Interviewer: What surface of the target does this antibody Fv cover?

Designer: The target is a predicted transcriptional regulator from Micromonospora. The Fv covers a loop between helices, along with neighbouring strands that carry several charged side chains. All the structures and outcomes here are computed, and none comes from an assay.

Interviewer: The target sequence is: MPRHVLLAWRIAARTLAGTKGAHVAELGRLEAAVMDVLWQADQPLLVRDVLDGLATDRALAYTTVLTVLDNLHRKGWAAREKDGKAYRYRPAGTREEITARTLRQVLETSTDPDLVLLHFARSASKRELHILKQVLHEREPGE

The starting Fv is: VH: EVTLKESGPALVKPTQTLTLTCTFSGFSLNDKFWVLGWIRQPPGKALEWLANIDFSDKKYYNPSLKNRLTISKDTSKNQVVLTMTNMDPVDTATYYCARVKNLTFVVWGQGTMVTVSS VL: DIQMTQSPSSLSASVGDRVTITCLASEDILNFLAWYQQKPGKAPKLLIYAASSLQSGVPSRFSGSGSGTDYTLTISSLQPEDFATYYCQQANKYPLTFGGGTKVEIK

Co-folded model of the target and the binder:
Amino acid sequence: MPRHVLLAWRIAARTLAGTKGAHVAELGRLEAAVMDVLWQADQPLLVRDVLDGLATDRALAYTTVLTVLDNLHRKGWAAREKDGKAYRYRPAGTREEITARTLRQVLETSTDPDLVLLHFARSASKRELHILKQVLHEREPGE
Amino acid sequence: EVTLKESGPALVKPTQTLTLTCTFSGFSLNDKFWVLGWIRQPPGKALEWLANIDFSDKKYYNPSLKNRLTISKDTSKNQVVLTMTNMDPVDTATYYCARVKNLTFVVWGQGTMVTVSS
Amino acid sequence: DIQMTQSPSSLSASVGDRVTITCLASEDILNFLAWYQQKPGKAPKLLIYAASSLQSGVPSRFSGSGSGTDYTLTISSLQPEDFATYYCQQANKYPLTFGGGTKVEIK
Repeated sequence: MPRHVLLAWRIAARTLAGTKGAHVAELGRLEAAVMDVLWQADQPLLVRDVLDGLATDRALAYTTVLTVLDNLHRKGWAAREKDGKAYRYRPAGTREEITARTLRQVLETSTDPDLVLLHFARSASKRELHILKQVLHEREPGE
Repeated sequence: EVTLKESGPALVKPTQTLTLTCTFSGFSLNDKFWVLGWIRQPPGKALEWLANIDFSDKKYYNPSLKNRLTISKDTSKNQVVLTMTNMDPVDTATYYCARVKNLTFVVWGQGTMVTVSS
Repeated sequence: DIQMTQSPSSLSASVGDRVTITCLASEDILNFLAWYQQKPGKAPKLLIYAASSLQSGVPSRFSGSGSGTDYTLTISSLQPEDFATYYCQQANKYPLTFGGGTKVEIK
């Protein structure tokens, strides 16, 4: 197993965060707070439920939270489903799972995905390599 | 940390109404964002979801049983109650209450066996 | 309603075998799939949520994979304590639905 896969992943994520044409982005402060409310909830939430769950001293408009939730949905961080006339929102996955999907998109859209993976693998830390070895062992068929 | 326990009759006659109570510890019905649900399992058969209730008193029912099910909460007693009308021998099953997170049943009670017979 | 088709309904295996159980959804469930283990006389126990996330305390020999409509539970090296019935459940939308179960028996 190449030793540096995780570092190339971190490098690719930072490179795309610096480009304007990609939907690979860190969550803004309000977006992160909204996702934390969604991850704490035991089922999909209405916009009003999310608004009520935000731990902030300032008053937020309903339409501000609605816009943030719709943006999170467009970015693939939140799923939604109609409940009557309104949507209920839920996390599309864990932060780690969504981040991993974003990094896969980075690789798939690069001009040389194999080279990106090679650079990532060559700079991976010992902890990163241990994680990757464990996953590769688990995925090996019947041996 | 979170534990749940079902209580109710072990034996019910056909046409009677079943009432089951879920008691639990590790959280309060006054908390936000909780969900509790009921699932049943006939002997030797698959699991079947019955109903969920959330912190805001929103209720969801299995549509095949919707006319027969009522789920409610009693915040003062920290209990959730399931009522099922017009019991029939095919309703013989183990009934579970469970803590729900993201529509997944993360903590289950031990279950209570309910037999429906003359 | 989302129908969950689980296969096989039963299988026989030996300690150390790799076991694979399949769950098919009637529509895309967006990785909102859970796997449960149930031993006789006991309540089900959550193993995997969100298709591939391992519940705390569950041994790493259990793994989940898949996307869209096709999902798989894998036990990489079957242990004596793994002989049980396994259920998948879609957690995408109401009504919540389970697969028919897979009984894993000692050969």

How do they meet?

Designer: I use H: and L: for the heavy and light chains, each numbered sequentially, and leave target residues unprefixed. The heavy-chain loops surround Asp42 and Gln43, while CDR-H3 and the light chain meet at Arg90. This design is the current lead until a variant improves on it.

Interviewer: Is H:F33V+L:F32Y an upgrade?

Designer: No, it is a predicted downgrade. H:Phe33 in CDR-H1 rests against Val37, Ala41, Leu45 and Gly53, while L:Phe32 in CDR-L1 covers Ala79, Arg90 and Ala92. Valine offers less nonpolar surface and tyrosine adds a hydroxyl, so either could hurt, but the variant cannot be placed reliably on the target.

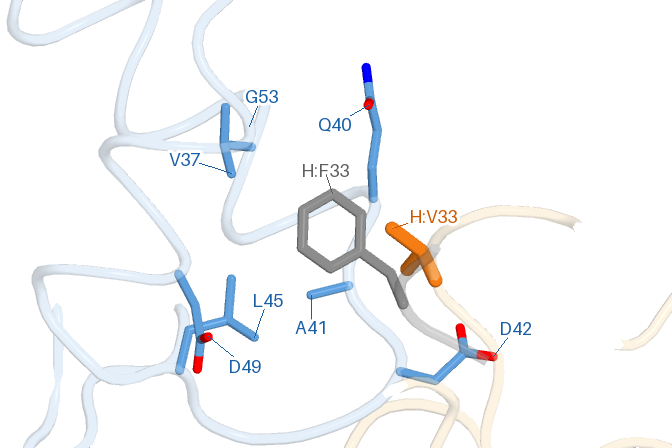
H:F33V is overlaid on the lead's pose near Val37, Ala41 and Leu45, with the old side chain gray, the new one orange and target residues blue. Here and below, any dashes link polar atoms that lie close in one sampled model; the description keeps to bonds found in a majority of the models.

Interviewer: Summarise what H:V35Y+H:K58D does to binding.

Designer: Predicted binding is reduced. H:Val35 in CDR-H1 sits against Asp42 and Gln43, and H:Lys58 in CDR-H2 forms a salt bridge with Asp83. Tyrosine may crowd the target loop, and aspartate may repel Asp83. Without a dependable bound structure, both remain inferences.

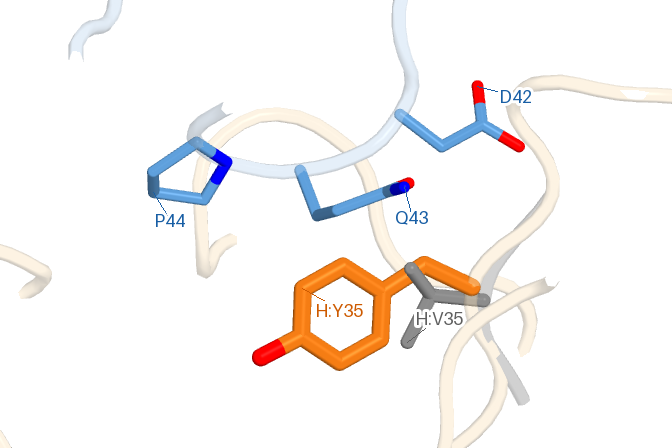
H:V35Y is shown beside Asp42, Gln43 and Pro44.

Interviewer: Would H:K32V strengthen the grip?

Designer: No, it weakens the modelled grip. H:Lys32 in CDR-H1 only grazes Asp52, and the variant's placement is uncertain, so direct contacts explain little. Perhaps the positive charge helps at a distance on this acidic surface.

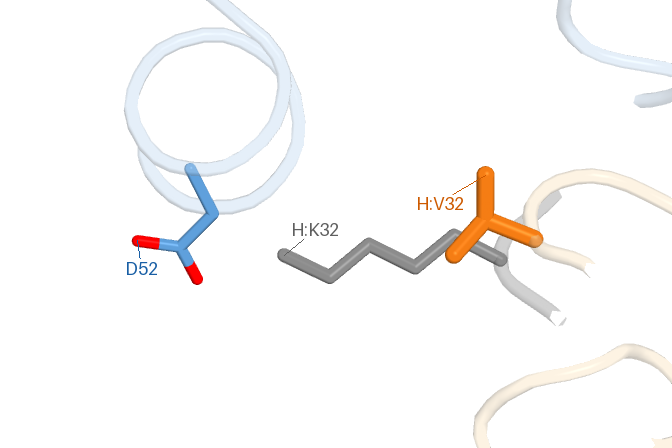
H:K32V is shown with Asp52.

Interviewer: Is H:V35P+H:N102D better, worse or the same as the current lead?

Designer: Worse, by prediction. The H:Val35 backbone hydrogen-bonds to Asp42, and H:Asn102 in CDR-H3 bonds to both Asp42 and Arg90. No trustworthy pose emerges, but proline lacks a backbone amide hydrogen, and aspartate would bring negative charge near Asp42. Either might disrupt that network.

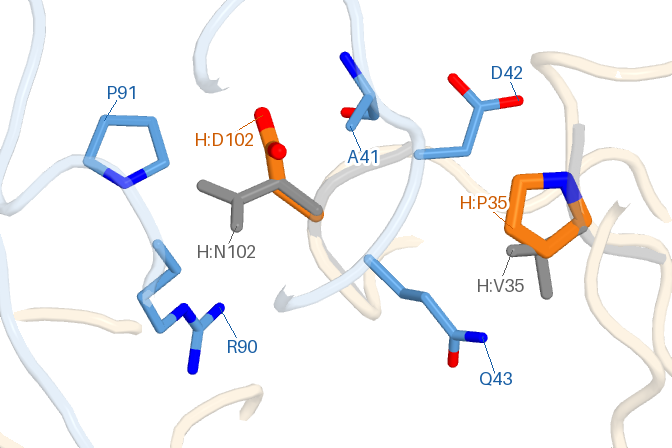
H:V35P+H:N102D is overlaid on the lead's pose near Asp42, Gln43 and Arg90.

Interviewer: Predict which way H:F33D+H:N102W shifts affinity.

Designer: Downward; affinity is expected to drop. Aspartate puts a charge where H:Phe33 covers a largely nonpolar patch, and tryptophan may be too bulky for the place H:Asn102 occupies between Asp42 and Arg90. The new contacts are unresolved, and neither change can be blamed alone.

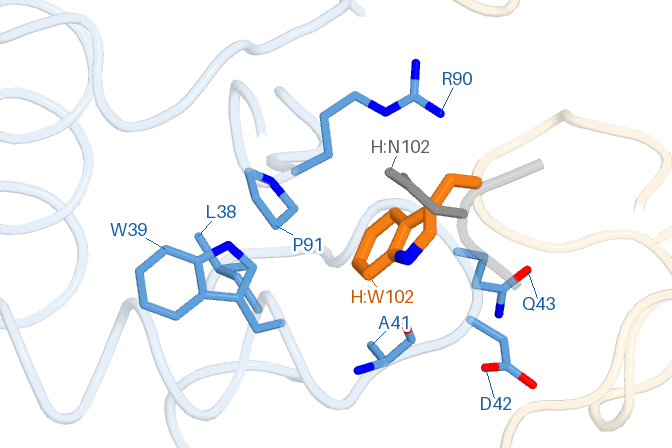
H:N102W is shown among Leu38, Trp39, Asp42 and Arg90.

Interviewer: Which binds more tightly, H:V100N+H:N102T or the current lead?

Designer: The lead is predicted to. H:Val100 in CDR-H3 only brushes Asp42, though it may help shape its own loop. Threonine branches close to the backbone and may not reproduce the hydrogen bonds of H:Asn102. The variant's pose is too uncertain to check this.

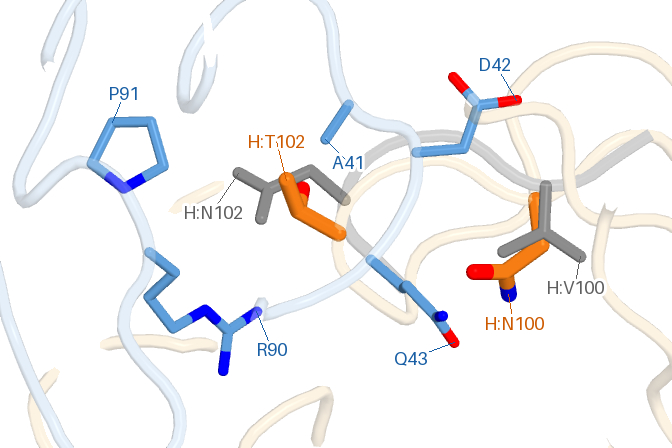
H:V100N+H:N102T is shown near Asp42, Gln43 and Arg90.

Interviewer: Is L:F32E an upgrade?

Designer: No, a computed downgrade. L:Phe32 lies against Ala79, Arg90 and Ala92, and glutamate leaves no clear binding arrangement. An acid beside an arginine sounds attractive, but this spot seems to prefer a flat, nonpolar ring that can also cover the alanines.

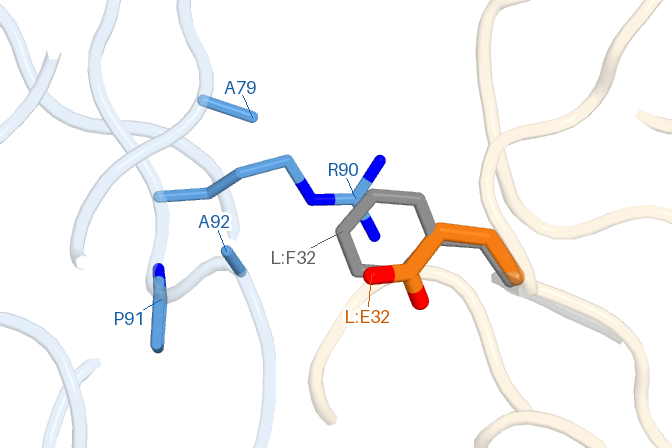
L:F32E is overlaid on the lead's pose beside Ala79, Arg90 and Ala92.

Interviewer: Summarise the binding consequence of H:N102Q.

Designer: Predicted binding is enhanced, and this becomes the current lead. Glutamine keeps the hydrogen bonds to Asp42 and Arg90, adds one to the Ala41 backbone and leans against Arg90. Its extra methylene probably lets the same neutral amide reach farther. The gain comes despite losing the H:Val35 backbone bond and the H:Lys101 salt bridge, both to Asp42.

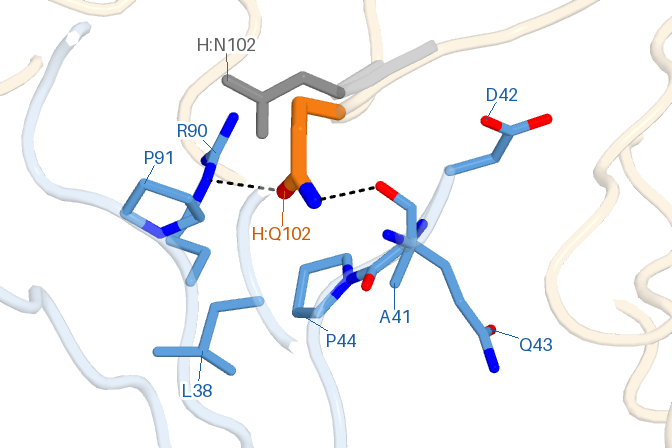
H:N102Q is shown with Ala41, Asp42 and Arg90.

Interviewer: Would H:V35A+L:K93T strengthen the grip?

Designer: Yes, it strengthens predicted binding, and both changes carry forward. H:Ala35 still touches Asp42 and Gln43 and restores the backbone bond to Asp42, perhaps because a smaller side chain seats more easily. In CDR-L3, L:Thr93 hydrogen-bonds to Glu81, which the lead's lysine hardly reaches. H:Lys101 also trades packing against Asp42 for a bond to the Trp39 backbone, and H:Gln102 meets Pro91. The credit cannot be divided between the changes.

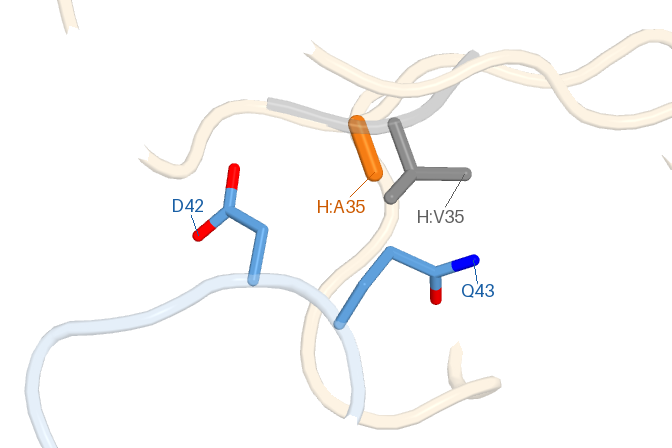
H:V35A is shown beside Asp42 and Gln43.

Interviewer: Is H:F33V+H:V100Y better, worse or the same?

Designer: Worse, as modelled. H:Val33 gives up the ring's broad nonpolar contact and merely skims Asp42, although H:Tyr100 presses on Asp42 and Gln43 more than valine does. The binder shifts, gaining CDR-H2 hydrogen bonds to Gln43 but losing the H:Arg99 salt bridge and H:Ala35 bond to Asp42. The new contacts apparently fail to compensate.

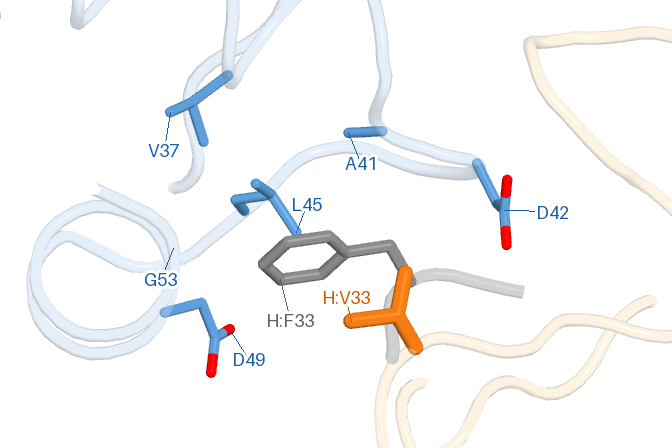
H:F33V is shown with Val37, Ala41, Leu45 and Gly53.

Interviewer: In which direction does H:W34L move affinity?

Designer: Downward, according to the prediction. Tryptophan and leucine alike make only glancing contact with Asp42, so the contacts do not explain it. The large ring may support CDR-H1 from within the antibody.

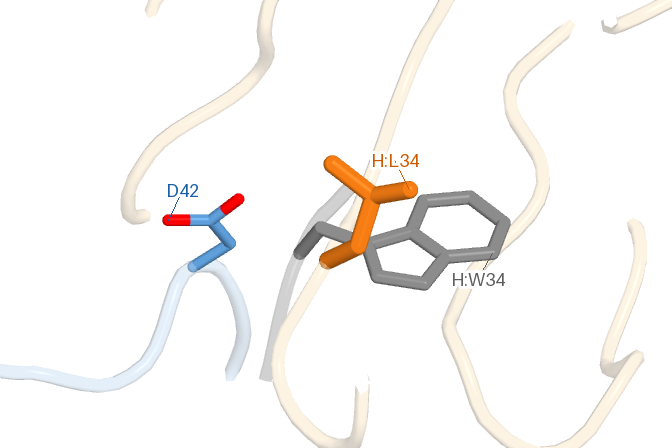
H:W34L is shown near Asp42.

Interviewer: Compare H:A35G+H:F55H with the current lead: which binds more tightly?

Designer: The lead does, computationally. H:Gly35 loses the backbone bond and most contact with Asp42 and Gln43. In CDR-H2, H:Phe55 rests on Leu45 and Asp49, which the smaller, more polar histidine scarcely touches. H:Phe33 also loses Val37. Looser packing at either changed position could be responsible.

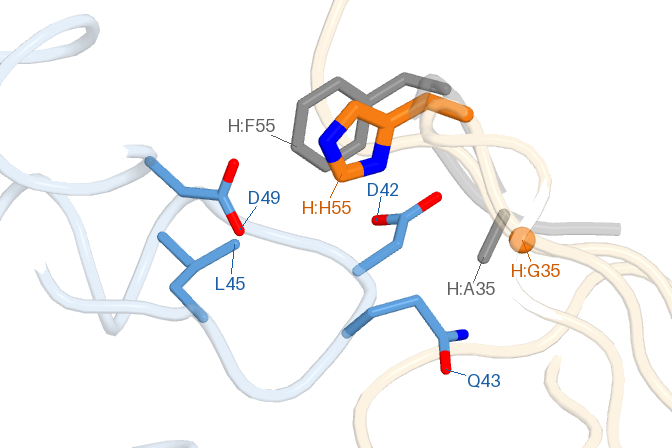
H:A35G+H:F55H is shown with Asp42, Gln43, Leu45 and Asp49.

Interviewer: Is H:F33G+H:F55G an upgrade?

Designer: No, an expected downgrade. Both rings covering Leu45 and Asp49 disappear, and H:Ala35 lets go of Asp42 and Gln43, though H:Gln102 gains a bond to the Gln43 backbone. Glycine has no side chain to bury and may also make these loops too flexible.

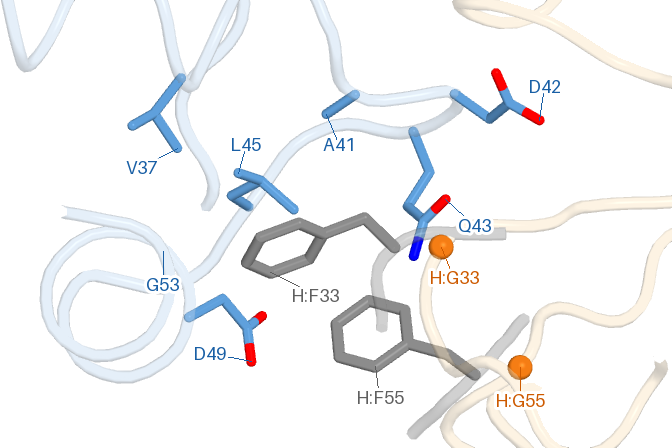
H:F33G+H:F55G is shown with Val37, Leu45, Asp49 and Gly53.

Interviewer: Summarise the effect of H:F55W+L:Y49L.

Designer: Computed binding is enhanced, making this the current lead. H:Trp55 keeps the contacts with Leu45 and Asp49, possibly covering them more fully, and framework residue L:Leu49 sits against Thr94 as tyrosine does. Hydrogen bonds appear from H:Gln102 to the Gln43 backbone and from L:Ser60 to Gln134. Those from the H:Gln102 side chain to Arg90 and from L:Ser53 to Glu97 disappear. Which change helps remains open.

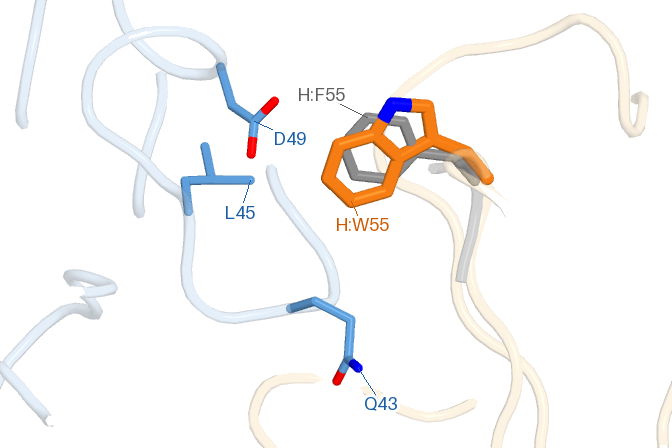
H:F55W is shown beside Gln43, Leu45 and Asp49.

Interviewer: Would H:K58D+H:R99H strengthen the grip?

Designer: No, it weakens the predicted grip. H:Lys58 pairs with Asp83 but lies near the like-charged Arg88, and aspartate pairs with Arg88 instead. In CDR-H3, H:His99 touches and hydrogen-bonds to Asp42 but lacks the arginine's salt bridge. Losing the bridge to Asp42, Asp83 or both may outweigh the gains, which include a restored H:Gln102 bond to Arg90.

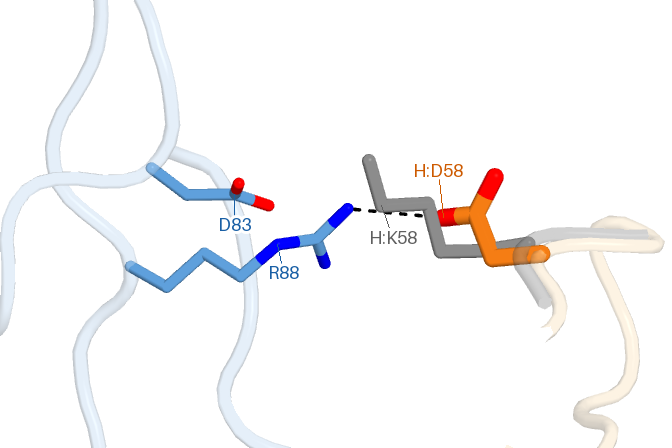
H:K58D is shown with Asp83 and Arg88.

Interviewer: Which design comes out best overall?

Designer: The one carrying H:V35A+H:F55W+H:N102Q+L:Y49L+L:K93T. Its predicted binding is far better than the start's, with moderate confidence in the modelled interface.

Its sequence is: VH: EVTLKESGPALVKPTQTLTLTCTFSGFSLNDKFWALGWIRQPPGKALEWLANIDWSDKKYYNPSLKNRLTISKDTSKNQVVLTMTNMDPVDTATYYCARVKQLTFVVWGQGTMVTVSS VL: DIQMTQSPSSLSASVGDRVTITCLASEDILNFLAWYQQKPGKAPKLLILAASSLQSGVPSRFSGSGSGTDYTLTISSLQPEDFATYYCQQANTYPLTFGGGTKVEIK

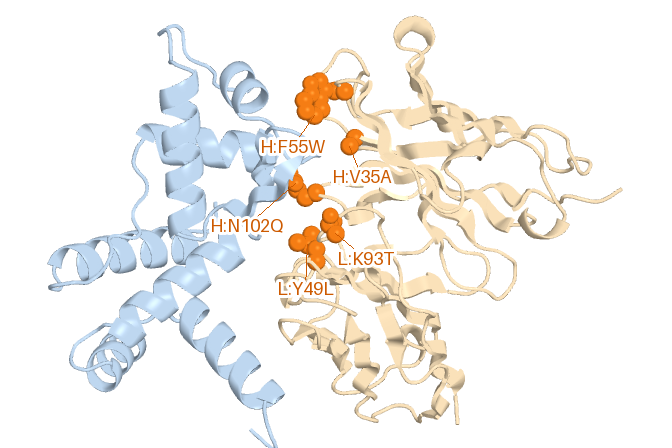
The final complex shows the target in pale blue and the binder in pale orange, with side chains that differ from the start as orange spheres.

Interviewer: What does this target want from a binder?

Designer: The predictions favor a polar network around Asp42 and Arg90, flanked by aromatic rings. H:Gln102 has the clearest support, as a long, neutral amide reaching the target backbone. H:Arg99 and H:Lys101 supply positive charge to Asp42. H:Phe33 and H:Trp55 cover the Leu45 patch, and L:Phe32 covers Arg90 and the nearby alanines. Paired changes suggest a small side chain at H:Ala35, a short polar one at L:Thr93 facing Glu81, and a nonpolar one at L:Leu49.

They disfavor an acid in place of L:Phe32 and, on paired evidence, shrinking the heavy-chain rings, putting glycine, proline or tyrosine at H:35, or putting aspartate, threonine or tryptophan at H:102. They also favor keeping H:Lys32 and H:Trp34, even though both hardly touch the target.